How does a small helical protein hold on to a surface that offers almost nothing greasy to bury? The site here is mostly glycines, alanines, asparagines and acidic side chains, with stretches of exposed backbone and only an occasional larger nonpolar or aromatic residue. A binder has to satisfy polar groups and charges while fitting closely against very small side chains. The target is annotated as the preprotein translocase subunit SecA from an Actinomycetota species, and the sequence may be one domain of it. SecA is the motor that drives proteins through the bacterial Sec channel.

Target sequence: MSEHAGPCAGIPLTEELLDRLLASTSVEAYLGREPVSDCTLTDYLRMMMDGNGMRRADVVRASGLNATVVYDIFAGKSRPGRDRAIALAIGLNCDLRQTQRLLRLAGATELWCRHRRDAIIIWCIDNGLDRAAVDGELRRLGEATLPGATPDATSAIEAHSDDADAADGTAAAAASRR

The binder is a 73-residue minibinder, and this is its starting sequence, the first reference.

Starting binder: MLSRLFLRRMRRRRRNPNFLRYLAANPAAKATQEASAESSGYTPEEQEGYRAFLRGPGAFERWLRRYRAARRQ

Predicted structure:
């Protein structure tokens, strides 16, 4: 069954919300009417993870990010940079709308189809490509891959000692590394 | 067993027939997708399912039916 055939019903577009704000007689009136959520990045990530039936270790594998990085982000200890947020969106099987929301919650710029690299990423996300497939298209088309792919040897040496076992860990092992 | 994430991704890929048409028109892109099947972190069964999908329209559904029948036996 097609699950994303049209707009998500009942979710106002950013343009609609902006129009309502600008038409309001005061910012307090707007805030009192609109369900302006303090949904945090970590709230959103957990909602997406639970909706996919994933554990944090599954997100590590699917996103291609280091386990410590993923666990710190989910715990709210750090905020991902833009490319890490994109990798998380791919790992969580986000569609484009969900990806753009994740980026906004992370404080990062949304993907924009006028940027070559972003257009490739949008295409990949829309077609449900996993992390390895997305990196393959980026590399094939001459663009930088997402972080957590094998960096050059010097960078990998400095970073790799912390996270190799965590990436393979079970949920219990992942919890013990918090 | 096939993970929920894998099945959801395959449903999205199967929903849009333009993806298989794109791969047919772009041999380098198809080769990239074939190569990625081994490095995706999927189980061997999931990798075989994805390779079935890449063979053409309907192939994943036929493979999935056989896979599920075999597991019930």
């Amino acid at each position: 069954m097609s699950e994303h055939a049209g707009p998500c019903a009942g979710i106002p577009l950013t343009e609609e919300l902006l129009d309502r704000l600008l038409a309001s007689t005061s910012v307090e009136a707007y805030l009192g009417r609109e369900p302006v959520s303090d949904c945090t990045l970590t709230d959103y990530l957990r909602m997406m993870m639970d909706g996919n039936g994933m554990r944090r270790a599954d997100v590590v594998r699917a996103s291609g990010l280091n386990a410590t990085v993923v666990y710190d982000i989910f715990a709210g200890k750090s905020r991902p940079g833009r490319d890490r947020a994109i990798a998380l969106a791919i790992g969580l099987n986000c569609d484009l709308r969900q990806t753009q929301r994740l980026l906004r919650l992370a404080g990062a710029t949304e993907l924009w189809c006028r940027h070559r690299r972003d257009a490739i990423i949008i295409w990949c996300i829309d077609n449900g490509l996993d992390r390895a497939a997305v990196d393959g298209e980026l590399r094939r088309l001459g663009e930088a891959t997402l972080p957590g792919a094998t960096p050059d040897a010097t960078s990998a040496i400095e970073a790799h000692s912390d996270d190799a076992d965590a990436a393979d860990g079970t949920a219990a092992a992942a919890a013990s590394r918090r | 067993m096939l993970s929920r994430l894998f099945l959801r991704r395959m449903r999205r890929r199967r929903r849009n027939p333009n993806f298989l048409r794109y791969l047919a028109a772009n041999p380098a892109a198809k080769a990239t997708q074939e190569a990625s099947a081994e490095s995706s972190g999927y189980t061997p069964e999931e990798q075989e399912g994805y390779r079935a999908f890449l063979r053409g329209p309907g192939a994943f559904e036929r493979w999935l039916r056989r896979y599920r029948a075999a597991r019930r036996q």

Its helix 1 lines up arginines: R8 hydrogen-bonds to N52 and the backbone of G51 on the target, R9 to the backbone of I90, R12 to N93 and its backbone, and R13 to the backbone of G128. In helix 2, F19 lies against target residues N127 and L129, while Y22 reaches W123, E137 and R140. Helix 3 brings the smaller T32, Q33, S36 and S40 toward target residues L129 to G136, and Y42, in the loop after it, hydrogen-bonds to D130. All structures and outcomes here are computed, not measured, so real binding could turn out differently.

The first candidate carries S40V. In the reference, S40 sits in helix 3 and hydrogen-bonds to the target's D130. The S40V mutant should bind the target far less avidly than the reference, which stays as it is. The model finds no dependable placement for V40, so there are no new contacts to read. A likely reason is that valine is bulkier than serine and has no hydroxyl to offer D130.

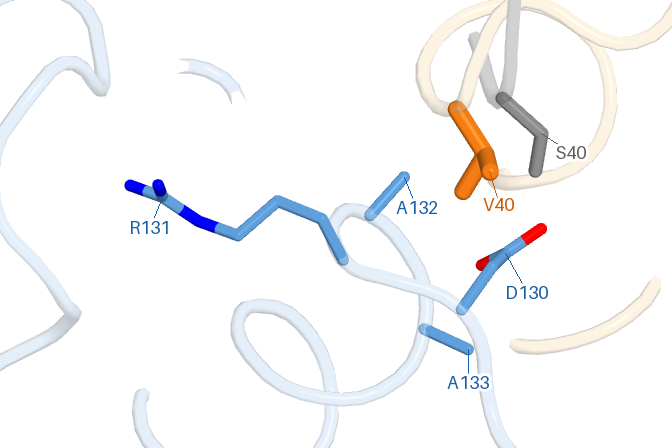
S40V laid onto the earlier design's pose, near target residues D130, A132 and A133, with the old side chain gray, the new one orange and the target blue. Each close-up shows one of several predicted models, with close polar atoms joined by dashes; the text counts only contacts that most of the models share.

The second candidate is Q33F, also in helix 3, where Q33 rests against the target's L129. In the Q33F variant, recognition of the target is predicted to be poorer, and the reference is kept. The position of F33 is too uncertain to list contacts. Perhaps the large, flat ring suits this spot less well than glutamine's slimmer polar chain.

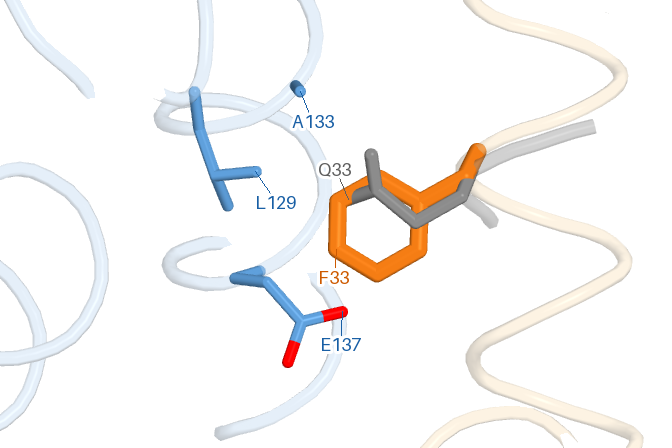
Q33F, with target residues L129, A133 and E137.

R9M moves to helix 1. R9 hydrogen-bonds to the backbone of the target's I90 and lies against N93 and D130. R9M probably impairs binding, and by a wide margin, so the reference does not change. No reliable pose emerges for M9. Methionine is long enough to reach outward, but it has neither the positive charge nor the hydrogen-bonding groups of arginine, which probably matters beside D130.

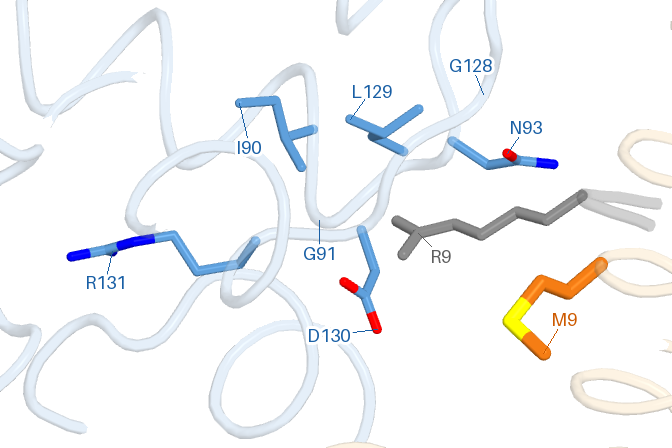
R9M, with target residues I90, N93 and D130 among those drawn.

The next candidate pairs R9L with A28I. R9 has the contacts just described, and A28, in helix 3, only comes near the target's R140. The R9L/A28I mutant should bind the target far less avidly than the reference, so neither substitution is kept. Again the model cannot place the new side chains with confidence. Leucine, like methionine, lacks arginine's charge, but the pair cannot show how much A28I contributes.

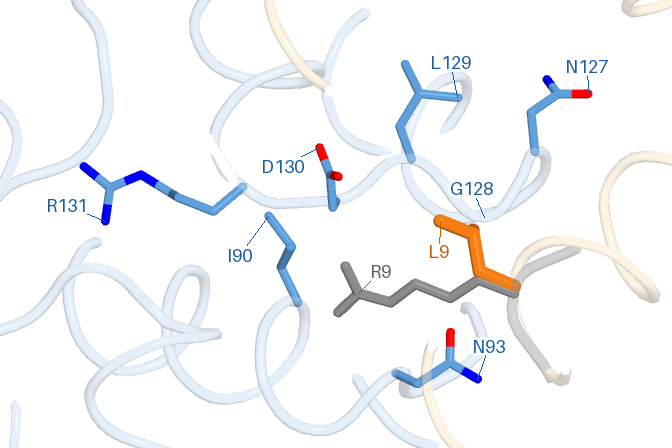
R9L laid onto the earlier design's pose, with target residues I90, N93 and D130 among those drawn.

S39L changes a helix 3 serine that sits at the fringe of the interface, just within reach of the target's A132. In the S39L variant, recognition of the target is predicted to be better, and L39 becomes part of the reference. The listed contacts do not explain this, since L39 is still only marginally close to A132. Leucine does offer more nonpolar surface than serine, which may help beside an alanine.

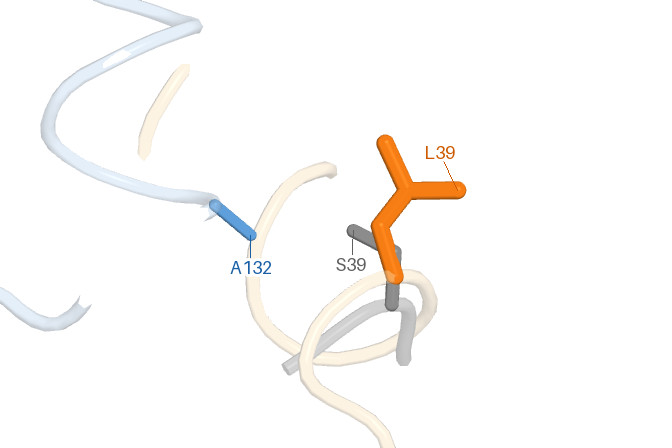
S39L, with target residue A132.

The following candidate combines T32S with E61D. T32, in helix 3, lies against the target's G136; E61, in helix 5, has no steady contact with the target. T32S/E61D probably impairs binding, and the reference keeps T32 and E61. S32 now sits against R140 instead of G136. Serine lacks threonine's methyl group, so a slightly poorer fit is plausible, though the two substitutions were not tested apart.

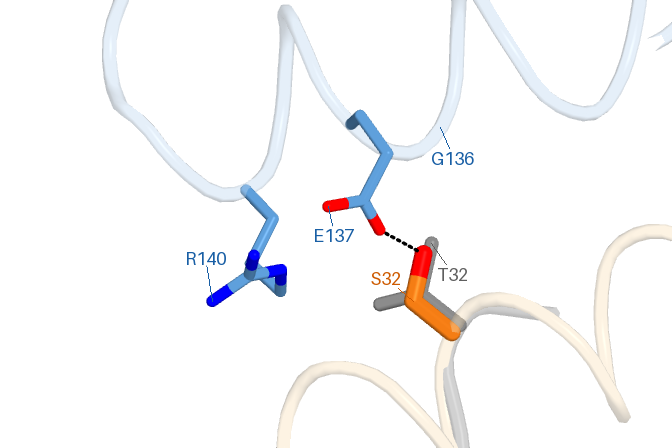
T32S, with target residues G136, E137 and R140.

Two neighbors in helix 1 change together in R12K and R13M. In the reference, R12 hydrogen-bonds to the target's N93 and to the backbone of N93 and I125, and it also lies against G128. R13 hydrogen-bonds to the backbone of G128, touches L129 and forms a salt bridge with D130. The R12K/R13M mutant should bind the target more avidly than the reference, so K12 and M13 are both carried forward. Yet the contact list gets shorter: K12 and M13 each rest against G128, the polar contacts above are gone, and S36 and S40 lose their contacts with A133 and D130. The contacts therefore do not explain the gain, and the pair alone cannot say which substitution brings it.

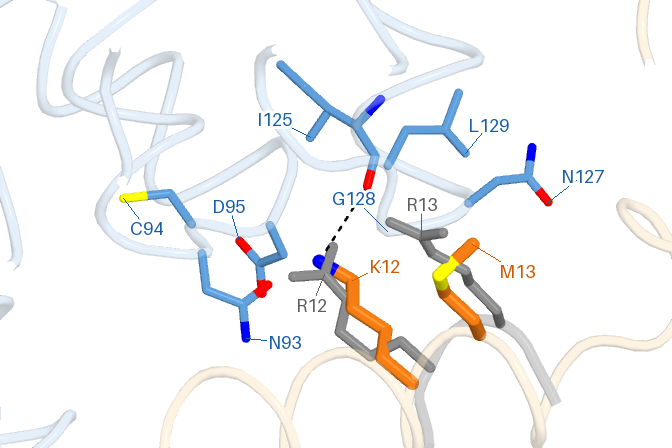
R12K and R13M, with target residues N93, I125, G128 and L129 among those drawn.

A37I alters a helix 3 residue that makes no steady contact with the target. In the A37I variant, recognition of the target is predicted to be better, and I37 joins the reference. I37 does not touch the target either, but its neighbors shift: Q33 now lies against L129 and S36 against A133, while Q33 gives up a hydrogen bond to E137. The effect is probably indirect, perhaps because a larger nonpolar side chain changes how the binder itself packs.

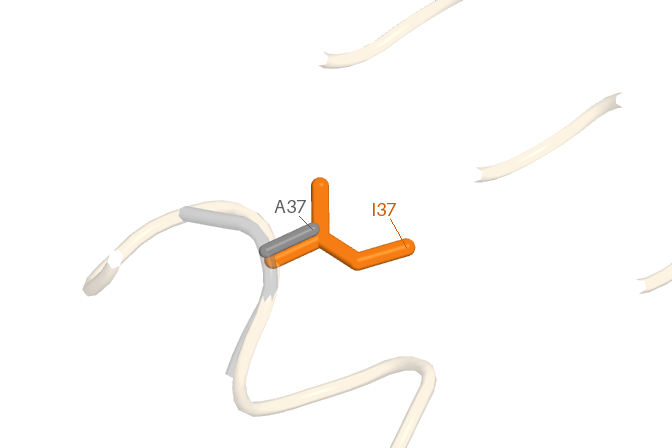
A37I, with no target residue close enough to be drawn.

N26F replaces a loop residue that comes only marginally close to the target's R140. N26F probably makes no difference to binding, and the reference keeps N26. F26 has no steady contact with the target. Since N26 contributed little contact to begin with, a neutral result is unsurprising.

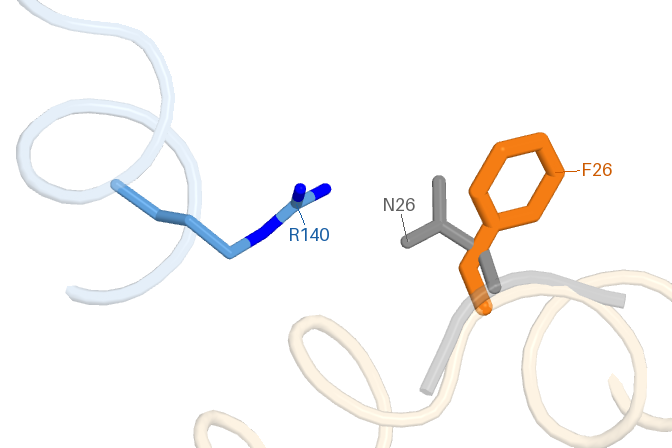
N26F, with target residue R140.

A29K puts a long, charged side chain in helix 3, where A29 sits close to the target's E137 and R140 without firm contact. The A29K mutant should bind the target far less avidly than the reference, which is unchanged. The model gives no trustworthy position for K29. Lysine is much larger than alanine, and room for it next to the target may be short.

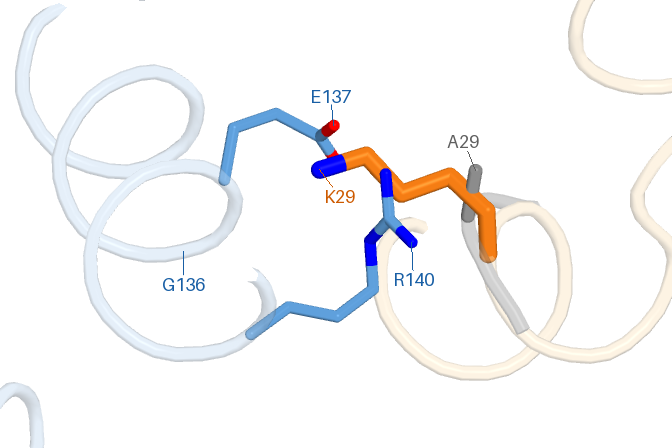
A29K laid onto the earlier design's pose, with target residues G136, E137 and R140.

Y42N trades an aromatic loop residue for a small polar one. Y42 both hydrogen-bonds to the target's D130 and lies against it. In the Y42N variant, recognition of the target is predicted to be intact, and the reference keeps Y42. N42 still hydrogen-bonds to D130 but loses the packing. That shared hydrogen bond may be why the two residues are interchangeable here.

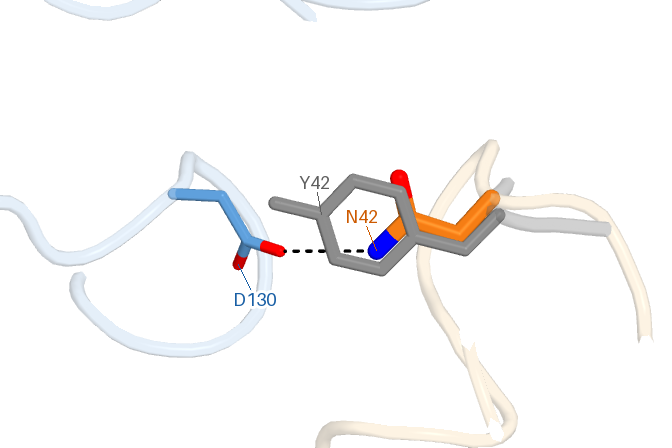
Y42N, with target residue D130.

The next candidate joins L39V to S40H. In the current reference L39 rests against the target's A156, and S40 lies near D130 and A132. L39V/S40H probably impairs binding severely, so L39 and S40 both stay. Neither new side chain gets a dependable pose. Histidine is polar, but like the valine tried earlier at position 40 it is bulkier than serine, so size is a plausible problem there. The share owed to L39V remains unknown.

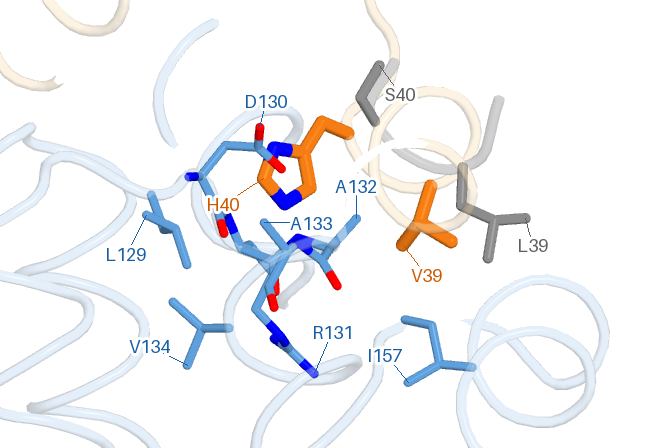
S40H and L39V laid onto the earlier design's pose, with target residues D130, A132 and A133 among those drawn.

R9E comes together with F19H. R9 now hydrogen-bonds to the backbone of both I90 and L129 on the target and lies against N93 and D130, while F19, in helix 2, packs against N127 and L129. The R9E/F19H mutant should bind the target far less avidly than the reference, and neither substitution is adopted. The model cannot settle either new side chain. Glutamate swaps a positive charge for a negative one near the acidic D130, which is probably unfavorable, but the effect of F19H cannot be separated out.

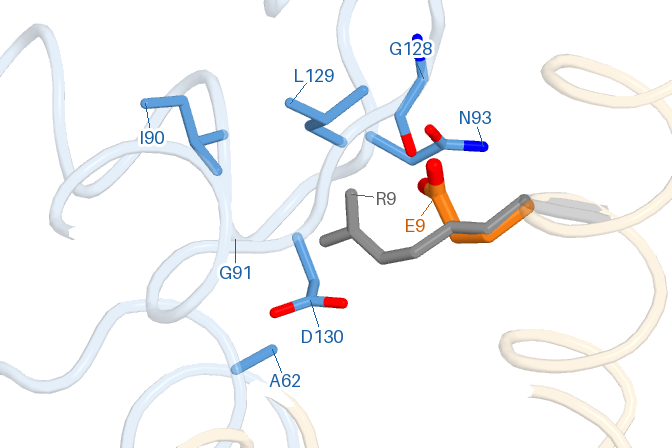
R9E laid onto the earlier design's pose, with target residues I90, N93, L129 and D130 among those drawn.

Another pair joins R4I, at the start of helix 1, to F19R. R4 lies against the target's N52, and F19 against N127 and L129. In the R4I/F19R variant, recognition of the target is predicted to be poorer, and the reference holds. I4 is only loosely near N52 and G53, and R19 keeps L129 but not N127. Elsewhere, Y50 gains a hydrogen bond to D130, while R9 loses its bond to the L129 backbone, Q33 its contact with L129, and Y42 its bond to D130. Losing the nonpolar ring beside L129 may contribute, but the pair does not isolate it.

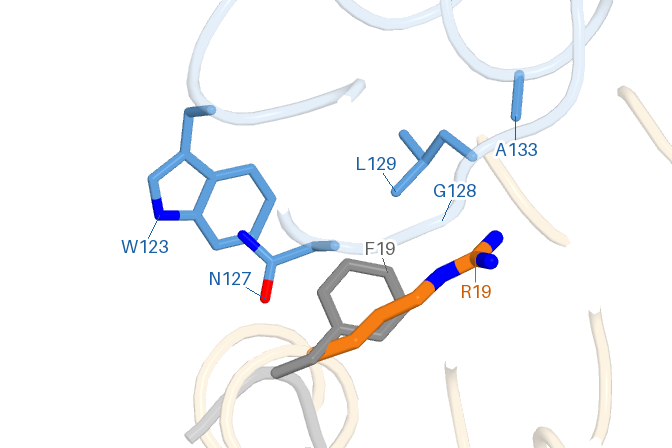
F19R, with target residues N127, L129 and A133 among those drawn.

N26D returns to the loop position near R140, this time with an acid. N26D probably impairs binding, and N26 remains. This is instructive, because D26 does form a salt bridge with the target's R140. The only listed loss is Q33's contact with L129, and the contacts do not fully explain why the new ion pair fails to pay off.

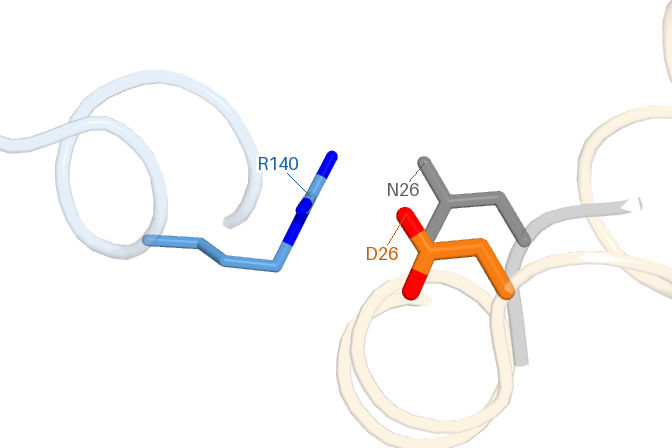
N26D, with target residue R140.

A28E and Y50F are tried together. A28 sits near the target's R140, and Y50, in helix 4, near D130 and A133, neither with firm contact. The A28E/Y50F mutant should bind the target less avidly than the reference, which is kept. E28 stays loosely near R140 without a salt bridge, and F50 stays loosely near D130. Phenylalanine lacks tyrosine's hydroxyl, a possible loss beside an acid, but either substitution could be responsible.

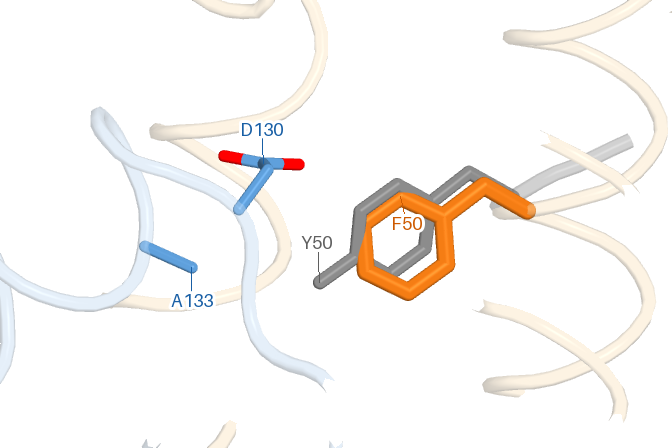
Y50F, with target residues D130 and A133.

K12R puts arginine back at position 12 while M13 stays. K12 hydrogen-bonds to the target's N93 and its backbone, and lies against N127 and G128. In the K12R variant, recognition of the target is predicted to be intact, and the reference keeps K12. R12 adds hydrogen bonds to the backbone of C94 and I125 and touches D95, and S40 regains its bond to D130, but Q33 loses L129. Both residues are positively charged, which may be enough here. The result also hints that M13, more than K12, lies behind the earlier gain from that pair.

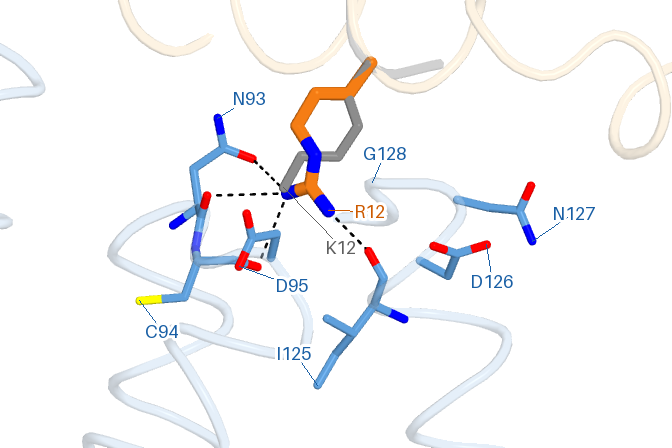
K12R, with target residues N93, C94, I125 and G128 among those drawn.

R9L appears again, now beside S40F. R9 holds the backbone of I90 and L129 and lies against N93 and D130 on the target; S40 sits near D130 and A132. R9L/S40F probably impairs binding severely, and the reference stands. Neither side chain can be placed reliably. Leucine removes the positive charge and phenylalanine is far bulkier than serine, so both may hurt, though the pair cannot divide the blame.

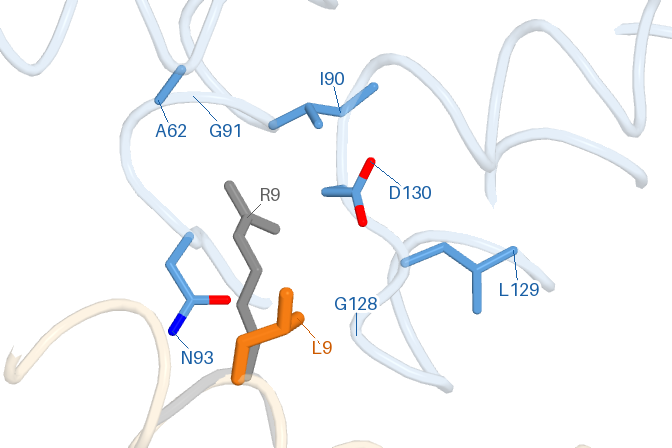
R9L laid onto the earlier design's pose, with target residues I90, N93, L129 and D130 among those drawn.

The overall best design is therefore the start plus R12K, R13M, A37I and S39L, and it is predicted to bind far better than the starting binder.

Final binder: MLSRLFLRRMRKMRRNPNFLRYLAANPAAKATQEASIELSGYTPEEQEGYRAFLRGPGAFERWLRRYRAARRQ

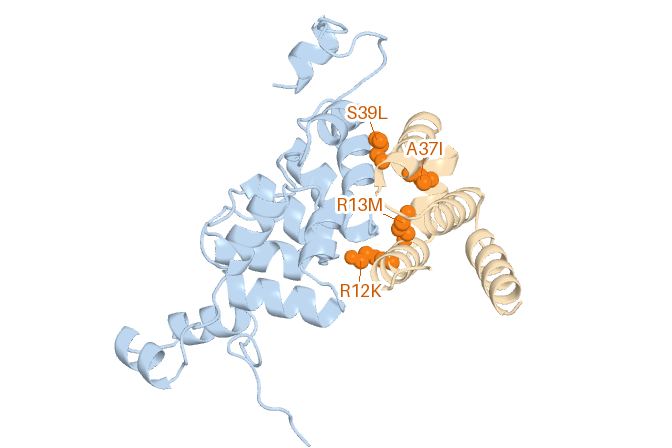
The whole final complex, with the target in pale blue, the binder in pale orange and the side chains that differ from the start as orange spheres.

What does this target want from a binder? The predictions favor a positively charged helix 1 facing its polar loops and exposed backbone. Position 9 is the clearest case: arginine reaches the backbone of I90 and L129 beside D130, and every replacement tried, whether nonpolar or acidic, is predicted to be much worse, although only methionine was tested alone. Position 12 wants a positive charge, and lysine and arginine look equivalent. Position 13 seems to accept methionine against G128, with the doubt that it arrived together with K12.

Helix 3 meets the small residues of the target, and there the predictions favor close-fitting side chains. Serine looks best at position 40, where all the replacements were bulkier and fared much worse, valine on its own and histidine and phenylalanine in pairs. Alanine is preferred to lysine at 29, and glutamine to phenylalanine at 33. Threonine at 32 may be worth keeping, though its test was shared with another substitution. Leucine beats serine at 39, and isoleucine beats alanine at 37 without touching the target, a reminder that residues behind the interface can matter.

Around the edges, position 42 appears to need only a partner for D130, which tyrosine or asparagine can supply. F19 rests against N127 and L129, and its two replacements, both more polar, came in weaker pairs, so keeping an aromatic there is sensible but unproven. Y22, which contacts W123, E137 and R140, was never varied.

The things to avoid, on these predictions, are losing the positive charge at 9, placing bulk at 29 or 40, and assuming that a new salt bridge must help: aspartate at 26 gains one with R140 and is still expected to bind less well.